The nanobody in this study covered the active-site face of a bacterial thioredoxin. On this surface an exposed tryptophan lies beside the Cys-Gly-Pro-Cys motif, and neighbouring loops offer backbone groups for hydrogen bonding. All structures and binding effects described here were predicted by computation, and none was measured.

Target sequence: MAVIEVTDDTFQQVIDENPIVILDFWATWCGPCRAFAPVFEAASEKHADVLFGKIDTDQQQQLSRGFDIRSVPTLMVLRDKIMVVRESGALPASSLEKVIEHVRGLDMDKIRAELEARDKASTPA

Starting nanobody: QLQLVESGGGLVQAGGSMRLSCAASRNIRDYEVGWHRQAPGKQRELVAKIDSGSTYYADSVKGRFTISRDNTKNTVYLQMNSLKVEDTAVYYCAAGSEDDAAAYWGQGTQVTVSS

Folding the sequences together gives this model.
């Protein structure tokens, strides 16, 4: 599956329609981002069950600010609309593969239960 | 990770001067540091950059802006002279190095130039 562009306007639909979404937050001025792009693209061809998206942090201000992105590249993986991975910096292909396999192995019922327990323990403002 | 904090912004009249500071959480001697700006509705643009041996300035600021570095304070400065209304923007400090797998930026500091 090819890497798609994800924007402030399309983000919600992307996570609604795809069980596993992996995002590369990047910027054109970022050297490590350019080095990471071919690694990310190659992985997208090997994992058809995962949606690979790129987010241009200079253009997508709502996403960048909403996720408090302060470094690029930032890799983020959402499974079932839950952020399960956030990593800063370019990864080698072997590390990216390990991240994807880790996400596939997650027990999402357990994660949802833990998040529910945490939310009940805190007082929303 | 490297944290960057911009400061020194505010309101200034056209023709005035202002100095921005970018404080780093650790030594940035070997980092390339740039100042970028983003005006409302525009893309972020590089205005000045400093590395170990050279400086760069965008044509729109050349002769008016000066970037400098104080490695003893882990701080990079942008001196802005002869300010124009067109210089109104949020200014961001960004830093990168060949030896770091990431590049970083701060929250930004607002500069508003009134006529």
């Amino acid at each position: 599956m090819a890497v798609i562009e994800v924007t402030d306007d399309t983000f919600q639909q992307v996570i609604d329609e795809n069980p596993i979404v992996i995002l590369d937050f990047w910027a054109t001025w970022c050297g490590p981002c350019r080095a990471f792009a071919p690694v990310f693209e190659a992985a997208s061809e090997k994992h058809a069950d995962v949606l690979f998206g790129k987010i241009d942090t200079d253009q997508q201000q709502q996403l960048s600010r909403g996720f408090d992105i302060r470094s690029v590249p930032t890799l983020m993986v959402l499974r079932d609309k839950i952020m399960v991975v956030r990593e800063s910096g370019a990864l080698p292909a072997s590390s990216l593969e390990k991240v994807i396999e880790h996400v596939r192995g997650l027990d999402m019922d357990k994660i949802r239960a833990e998040l529910e327990a945490r939310d009940k323990a805190s007082t929303p403002a | 990770q490297l944290q960057l904090v911009e400061s020194g912004g505010g309101l200034v009249q056209a023709g005035g001067s202002m100095r921005l500071s970018c404080a780093a959480s650790r030594n940035i001697r070997d980092y390339e540091v740039g100042w970028h700006r983003q005006a409302p509705g525009k893309q972020r643009e590089l205005v000045a950059k400093i590395d170990s041996g050279s400086t760069y300035y965008a044509d729109s600021v050349k002769g008016r802006f000066t970037i400098s570095r104080d490695n003893t304070k882990n701080t990079v400065y942008l001196q802005m002279n002869s300010l124009k209304v067109e210089d109104t923007a949020v200014y961001y400090c960004a830093a990168g190095s060949e030896d770091d797998a990431a590049a970083y930026w701060g929250q930004g500091t607002q500069v508003t130039v009134s006529s």

Residues are numbered sequentially along each chain, without an antibody numbering scheme. At the start, binder His36, Ala94, Ala103 and Trp105 surrounded target Trp29. Ala101 and Ala103, in the binder's CDR3 loop, and framework Trp105 formed backbone hydrogen bonds with target Ala90, Val72 and Arg70, respectively. Each trial modified the working design, the best one found up to that point.

## Trial 1: Position 96

Gly96Met improved predicted binding. The CDR3 glycine had made no steady contact, whereas methionine lay against target Cys30 and Pro32, although binder Ala101 lost its contact with target Gly89. A flexible, nonpolar side chain probably suited this hydrophobic patch. Met96 entered the working design.

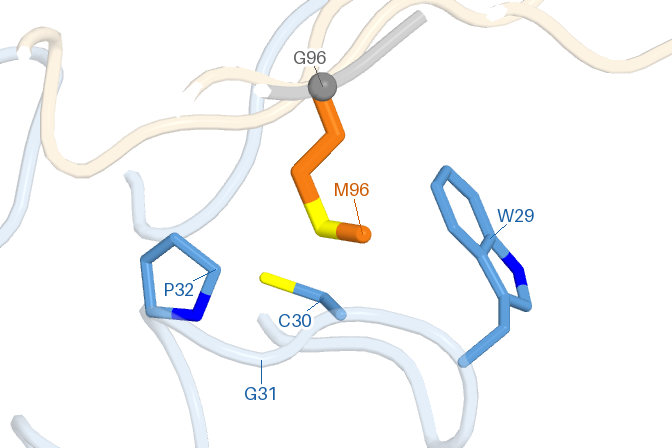
Gly96Met, with the old residue in gray, the new one in orange, and target Trp29, Cys30, Gly31 and Pro32 in blue. These views use one predicted model apiece and draw its polar contacts as dashes; the description keeps to bonds found in a majority of the models.

## Trial 2: Positions 53 and 101

Gly53Asp with Ala101Pro left predicted binding essentially unchanged. Position 53, in CDR2, had no steady target contact before or after. Pro101 kept the backbone bond to target Ala90 and added contact with Gly89, but binder Met96 and Trp105 lost their packing against target Pro32 and Ser71, respectively. Neither mutation was kept.

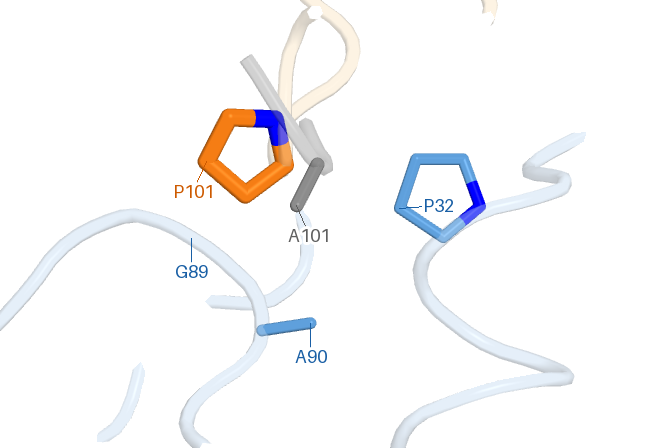
Ala101Pro beside target Pro32, Gly89 and Ala90.

## Trial 3: Position 94

Ala94Lys was predicted to be severely damaging. The CDR3 alanine had rested against target Trp29, and the variant could not be placed reliably on the target. One plausible cause was the cost of burying a charge beside the indole ring.

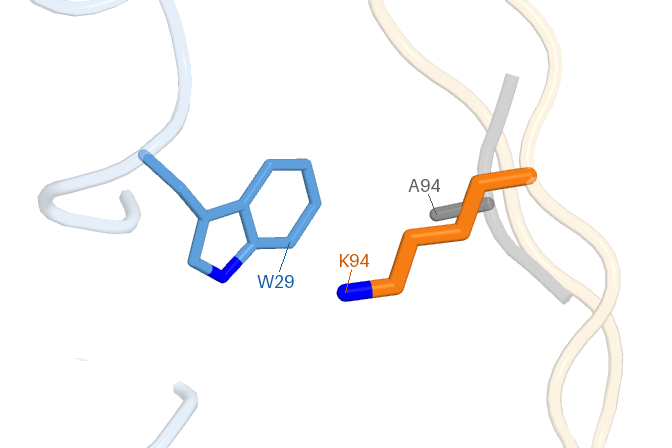
Ala94Lys beside target Trp29.

## Trial 4: Positions 96 and 103

With Met96Phe and Ala103Gly, the modelled interaction became much weaker, and no dependable binding geometry emerged. Glycine removed the methyl group that had met target Trp29, while phenylalanine put a rigid ring where methionine had fitted against target Cys30 and Pro32. Either change could have been responsible.

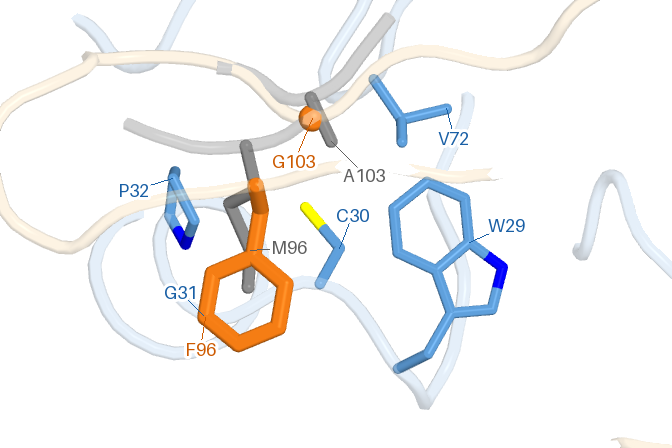
Met96Phe and Ala103Gly near target Trp29, Cys30, Pro32 and Val72.

## Trial 5: Position 102

Ala102Trp was predicted to destabilize the complex greatly. This CDR3 alanine had only grazed target Pro32, Val72, Pro73 and Gly89, and the variant had no convincing bound arrangement. Those light contacts may have marked the walls of a space too small for an indole.

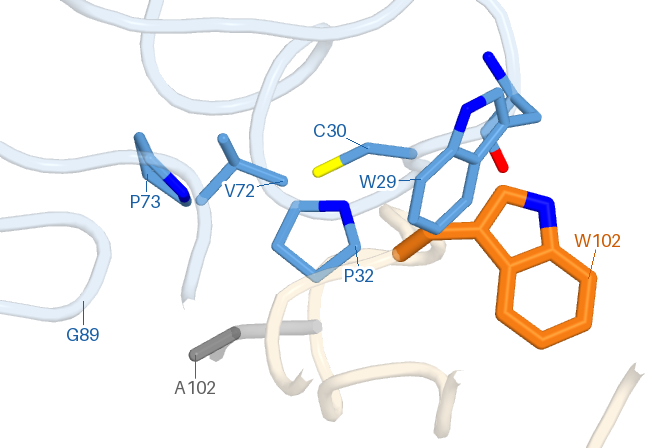
Ala102Trp, laid onto the earlier design's pose, among target Pro32, Val72, Pro73 and Gly89.

## Trial 6: Positions 94 and 101

Ala94Trp with Ala101Pro greatly improved predicted binding. Trp94 contacted target Trp29, as alanine had, but offered a much broader, aromatic surface. Pro101 shifted its packing from target Ala90 to Gly89 and kept the backbone bond to Ala90. Binder Met96 and Trp105 drew away from target Pro32 and Ser71, respectively.

Because proline had brought no gain in trial 2, tryptophan seemed the likelier contributor, although it was never tested alone. Both mutations joined Met96 in the working design.

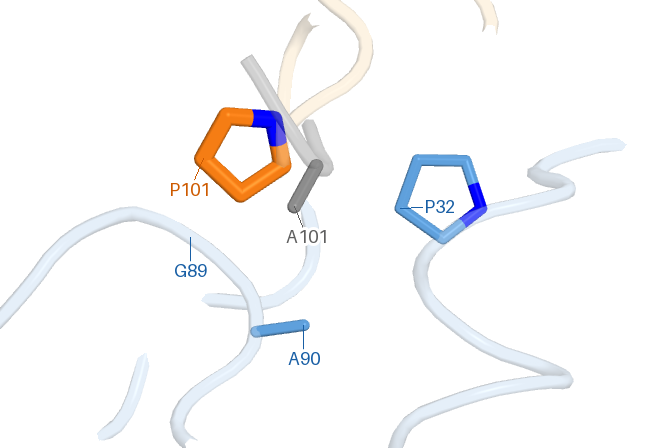
Ala101Pro with target Pro32, Gly89 and Ala90.

## Trial 7: Position 104

Tyr104Trp was predicted to be tolerated, without clear benefit. The larger CDR3 ring retained contact with target Ser71 and reached Ser88, but binder Arg44 lost its salt bridge to target Asp58. Gain and loss may have cancelled, and Tyr104 stayed.

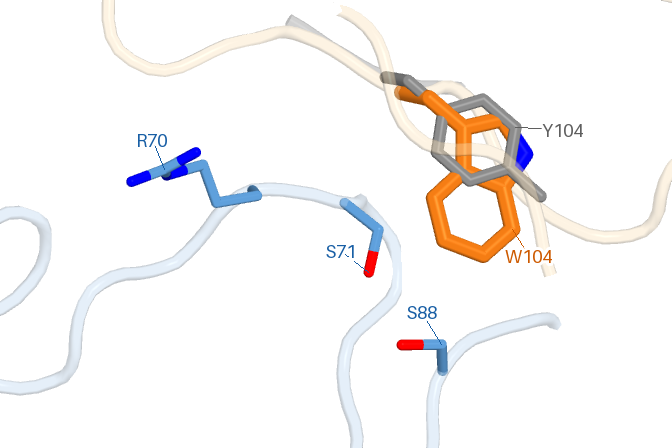
Tyr104Trp near target Arg70, Ser71 and Ser88.

## Trial 8: Positions 96 and 103

Met96Trp with Ala103Leu sharply reduced predicted binding. Trp96 gained contact with target Pro32, while Leu103 kept its contacts with target Trp29 and Val72 but lost Cys30. Binder Trp94 also parted from target Trp29, and the Arg44 salt bridge disappeared. The added bulk may have displaced neighbouring parts of the interface.

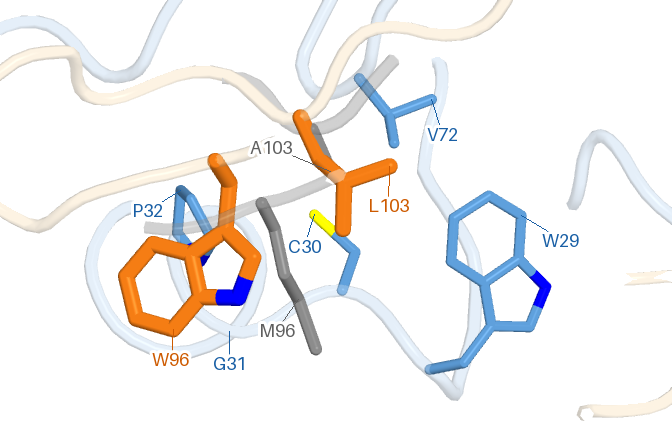
Met96Trp and Ala103Leu around target Trp29, Cys30, Pro32 and Val72.

## Trial 9: Positions 101 and 102

After Pro101Gln and Ala102Gly, the modelled interaction was about as strong as before. Gln101 preserved the backbone bond to target Ala90, and Gly102 still brushed target Pro32, Val72 and Pro73. Elsewhere, gains such as a hydrogen bond from binder Gln43 to target Gln59 may have offset losses that included the Arg44 salt bridge. The working design was retained.

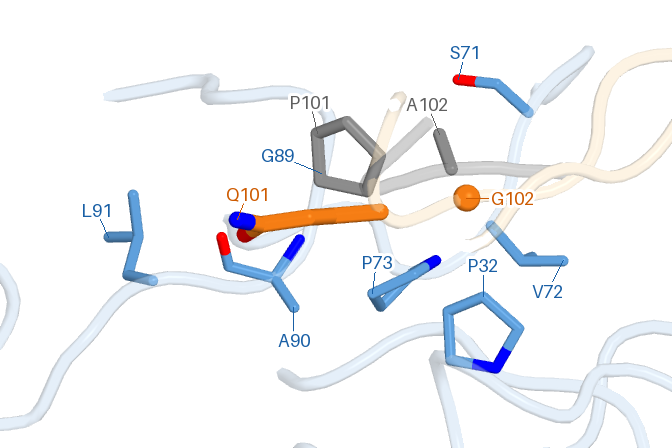
Pro101Gln and Ala102Gly near target Pro32, Val72, Pro73, Gly89 and Ala90.

## Trial 10: Positions 102 and 104

The pair Ala102Val and Tyr104Ile was predicted to be highly damaging. Val102 pressed against target Ser71 and Gly89, and Ile104 still touched Ser71, but binder Pro101 lost its packing against Gly89. The contacts alone did not explain so large a decline, though two β-branched residues may have strained the loop.

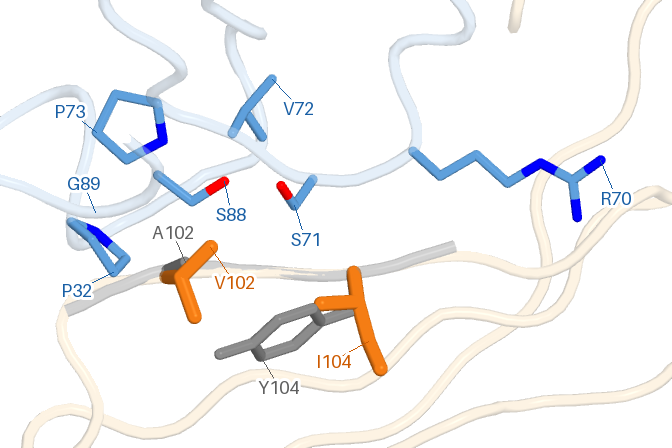
Ala102Val and Tyr104Ile beside target Ser71, Val72 and Gly89.

## Trial 11: Positions 101 and 102

Pro101Thr with Ala102Phe made the modelled interaction far weaker. No reliable complex was obtained, so the new contacts were unknown. Crowding at position 102 would agree with trial 5, but an effect of threonine could not be excluded.

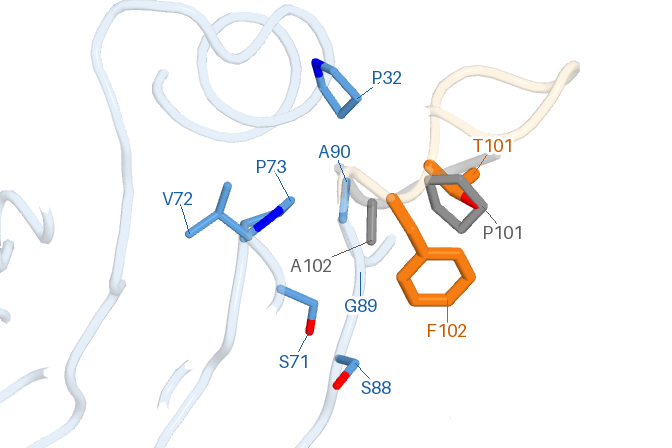
Pro101Thr and Ala102Phe near target Pro32, Pro73, Gly89 and Ala90.

## Trial 12: Positions 103 and 104

Together, Ala103Ile and Tyr104Ile were predicted to destabilize the complex severely. Ile103 kept alanine's contacts and added target Pro32, but Ile104 only skimmed target Arg70 and Ser71. Binder Trp94 lost contact with target Trp29, as in trial 8, suggesting that a larger residue at 103 interfered with this aromatic pairing.

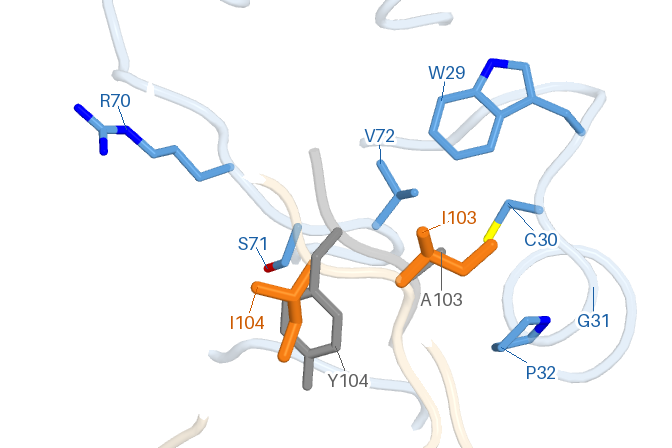
Ala103Ile and Tyr104Ile with target Trp29, Pro32, Arg70 and Ser71.

## Trial 13: Positions 102 and 104

Ala102Phe with Tyr104Arg greatly reduced predicted binding and left the binder's placement uncertain. Phenylalanine may again have been too large. Arginine also replaced the ring that had lain against target Ser71 with a positive charge near target Arg70, and the two effects could not be separated.

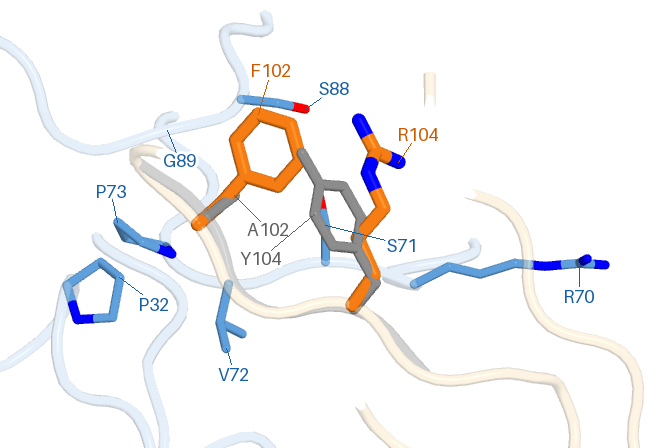
Ala102Phe and Tyr104Arg near target Arg70, Ser71, Pro73 and Gly89.

## Trial 14: Position 102

Ala102Asn weakened the modelled interaction. Asparagine formed a hydrogen bond to the backbone of target Gly89, which alanine had only touched lightly. That bond apparently did not repay the cost of fitting a larger polar group into the site and stripping away its water.

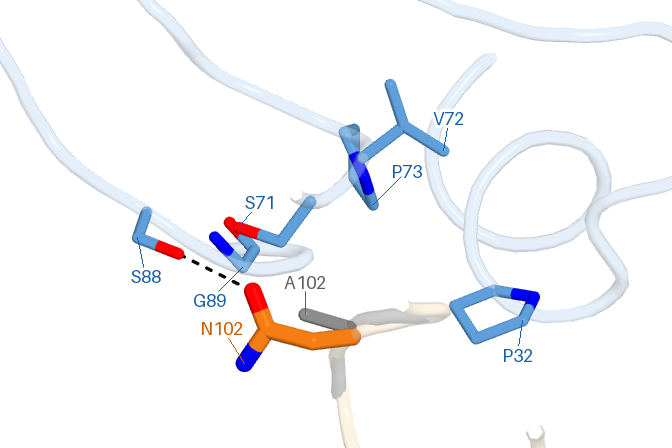
Ala102Asn among target Pro32, Val72, Pro73 and Gly89.

## Trial 15: Positions 96 and 103

Met96Ser with Ala103Ser was predicted to be very damaging. Ser96 grazed target Pro32, whereas methionine had lightly touched Trp29, Cys30 and Gly31. Ser103 kept all of alanine's contacts. These small differences did not explain the result, but hydroxyl groups may have been poorly suited to the nonpolar patch.

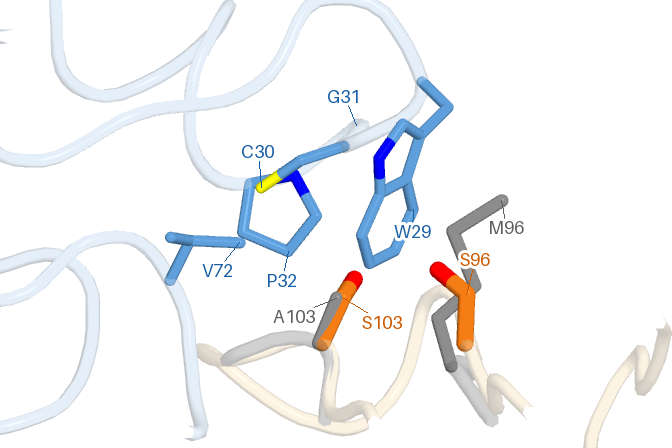
Met96Ser and Ala103Ser beside target Trp29, Cys30, Pro32 and Val72.

## Trial 16: Positions 102 and 103

With Ala102Met and Ala103Ser, predicted binding fell steeply, and the model gave no trustworthy complex. Either extra bulk near target Val72 and Gly89 or added polarity beside target Trp29 could have contributed. Both alanines stayed.

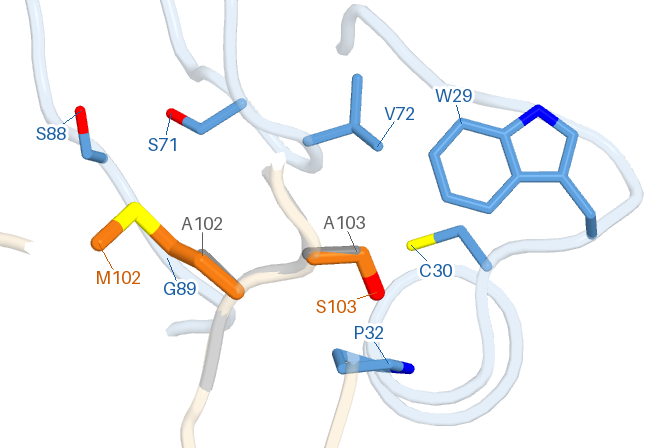
Ala102Met and Ala103Ser near target Trp29, Pro32, Val72 and Gly89.

## The resulting design

The best design came from trial 6 and carried Gly96Met, Ala94Trp and Ala101Pro. Its predicted binding was much better than that of the starting nanobody, and its interface was modelled with moderate confidence.

Final sequence: QLQLVESGGGLVQAGGSMRLSCAASRNIRDYEVGWHRQAPGKQRELVAKIDSGSTYYADSVKGRFTISRDNTKNTVYLQMNSLKVEDTAVYYCWAMSEDDPAAYWGQGTQVTVSS

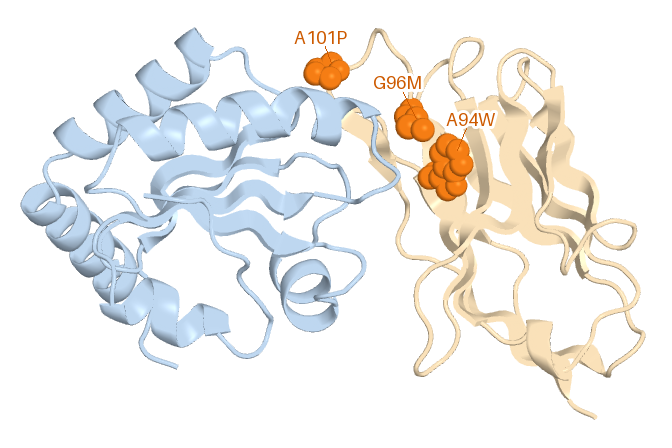
The final complex, with the target in pale blue, the binder in pale orange, and the Trp94, Met96 and Pro101 side chains as orange spheres.

The predictions favored nonpolar packing around target Trp29 and the active site, with tryptophan at binder position 94 and methionine at 96. Backbone hydrogen bonds from binder positions 101, 103 and 105 held the adjacent target loops. Framework Trp105 made extensive contacts, supported by His36, Gln38 and Arg44, although none of these was varied.

Position 102 favored a very small residue, and alanine was preferred at 103, where replacements were tested only in pairs. Position 101 accepted alanine, proline or glutamine, and 104 accepted tyrosine or tryptophan. The predictions argued against lysine at 94, anything larger than alanine at 102, and paired bulky or polar substitutions at 96 and 103, even when a new side chain gained a contact of its own.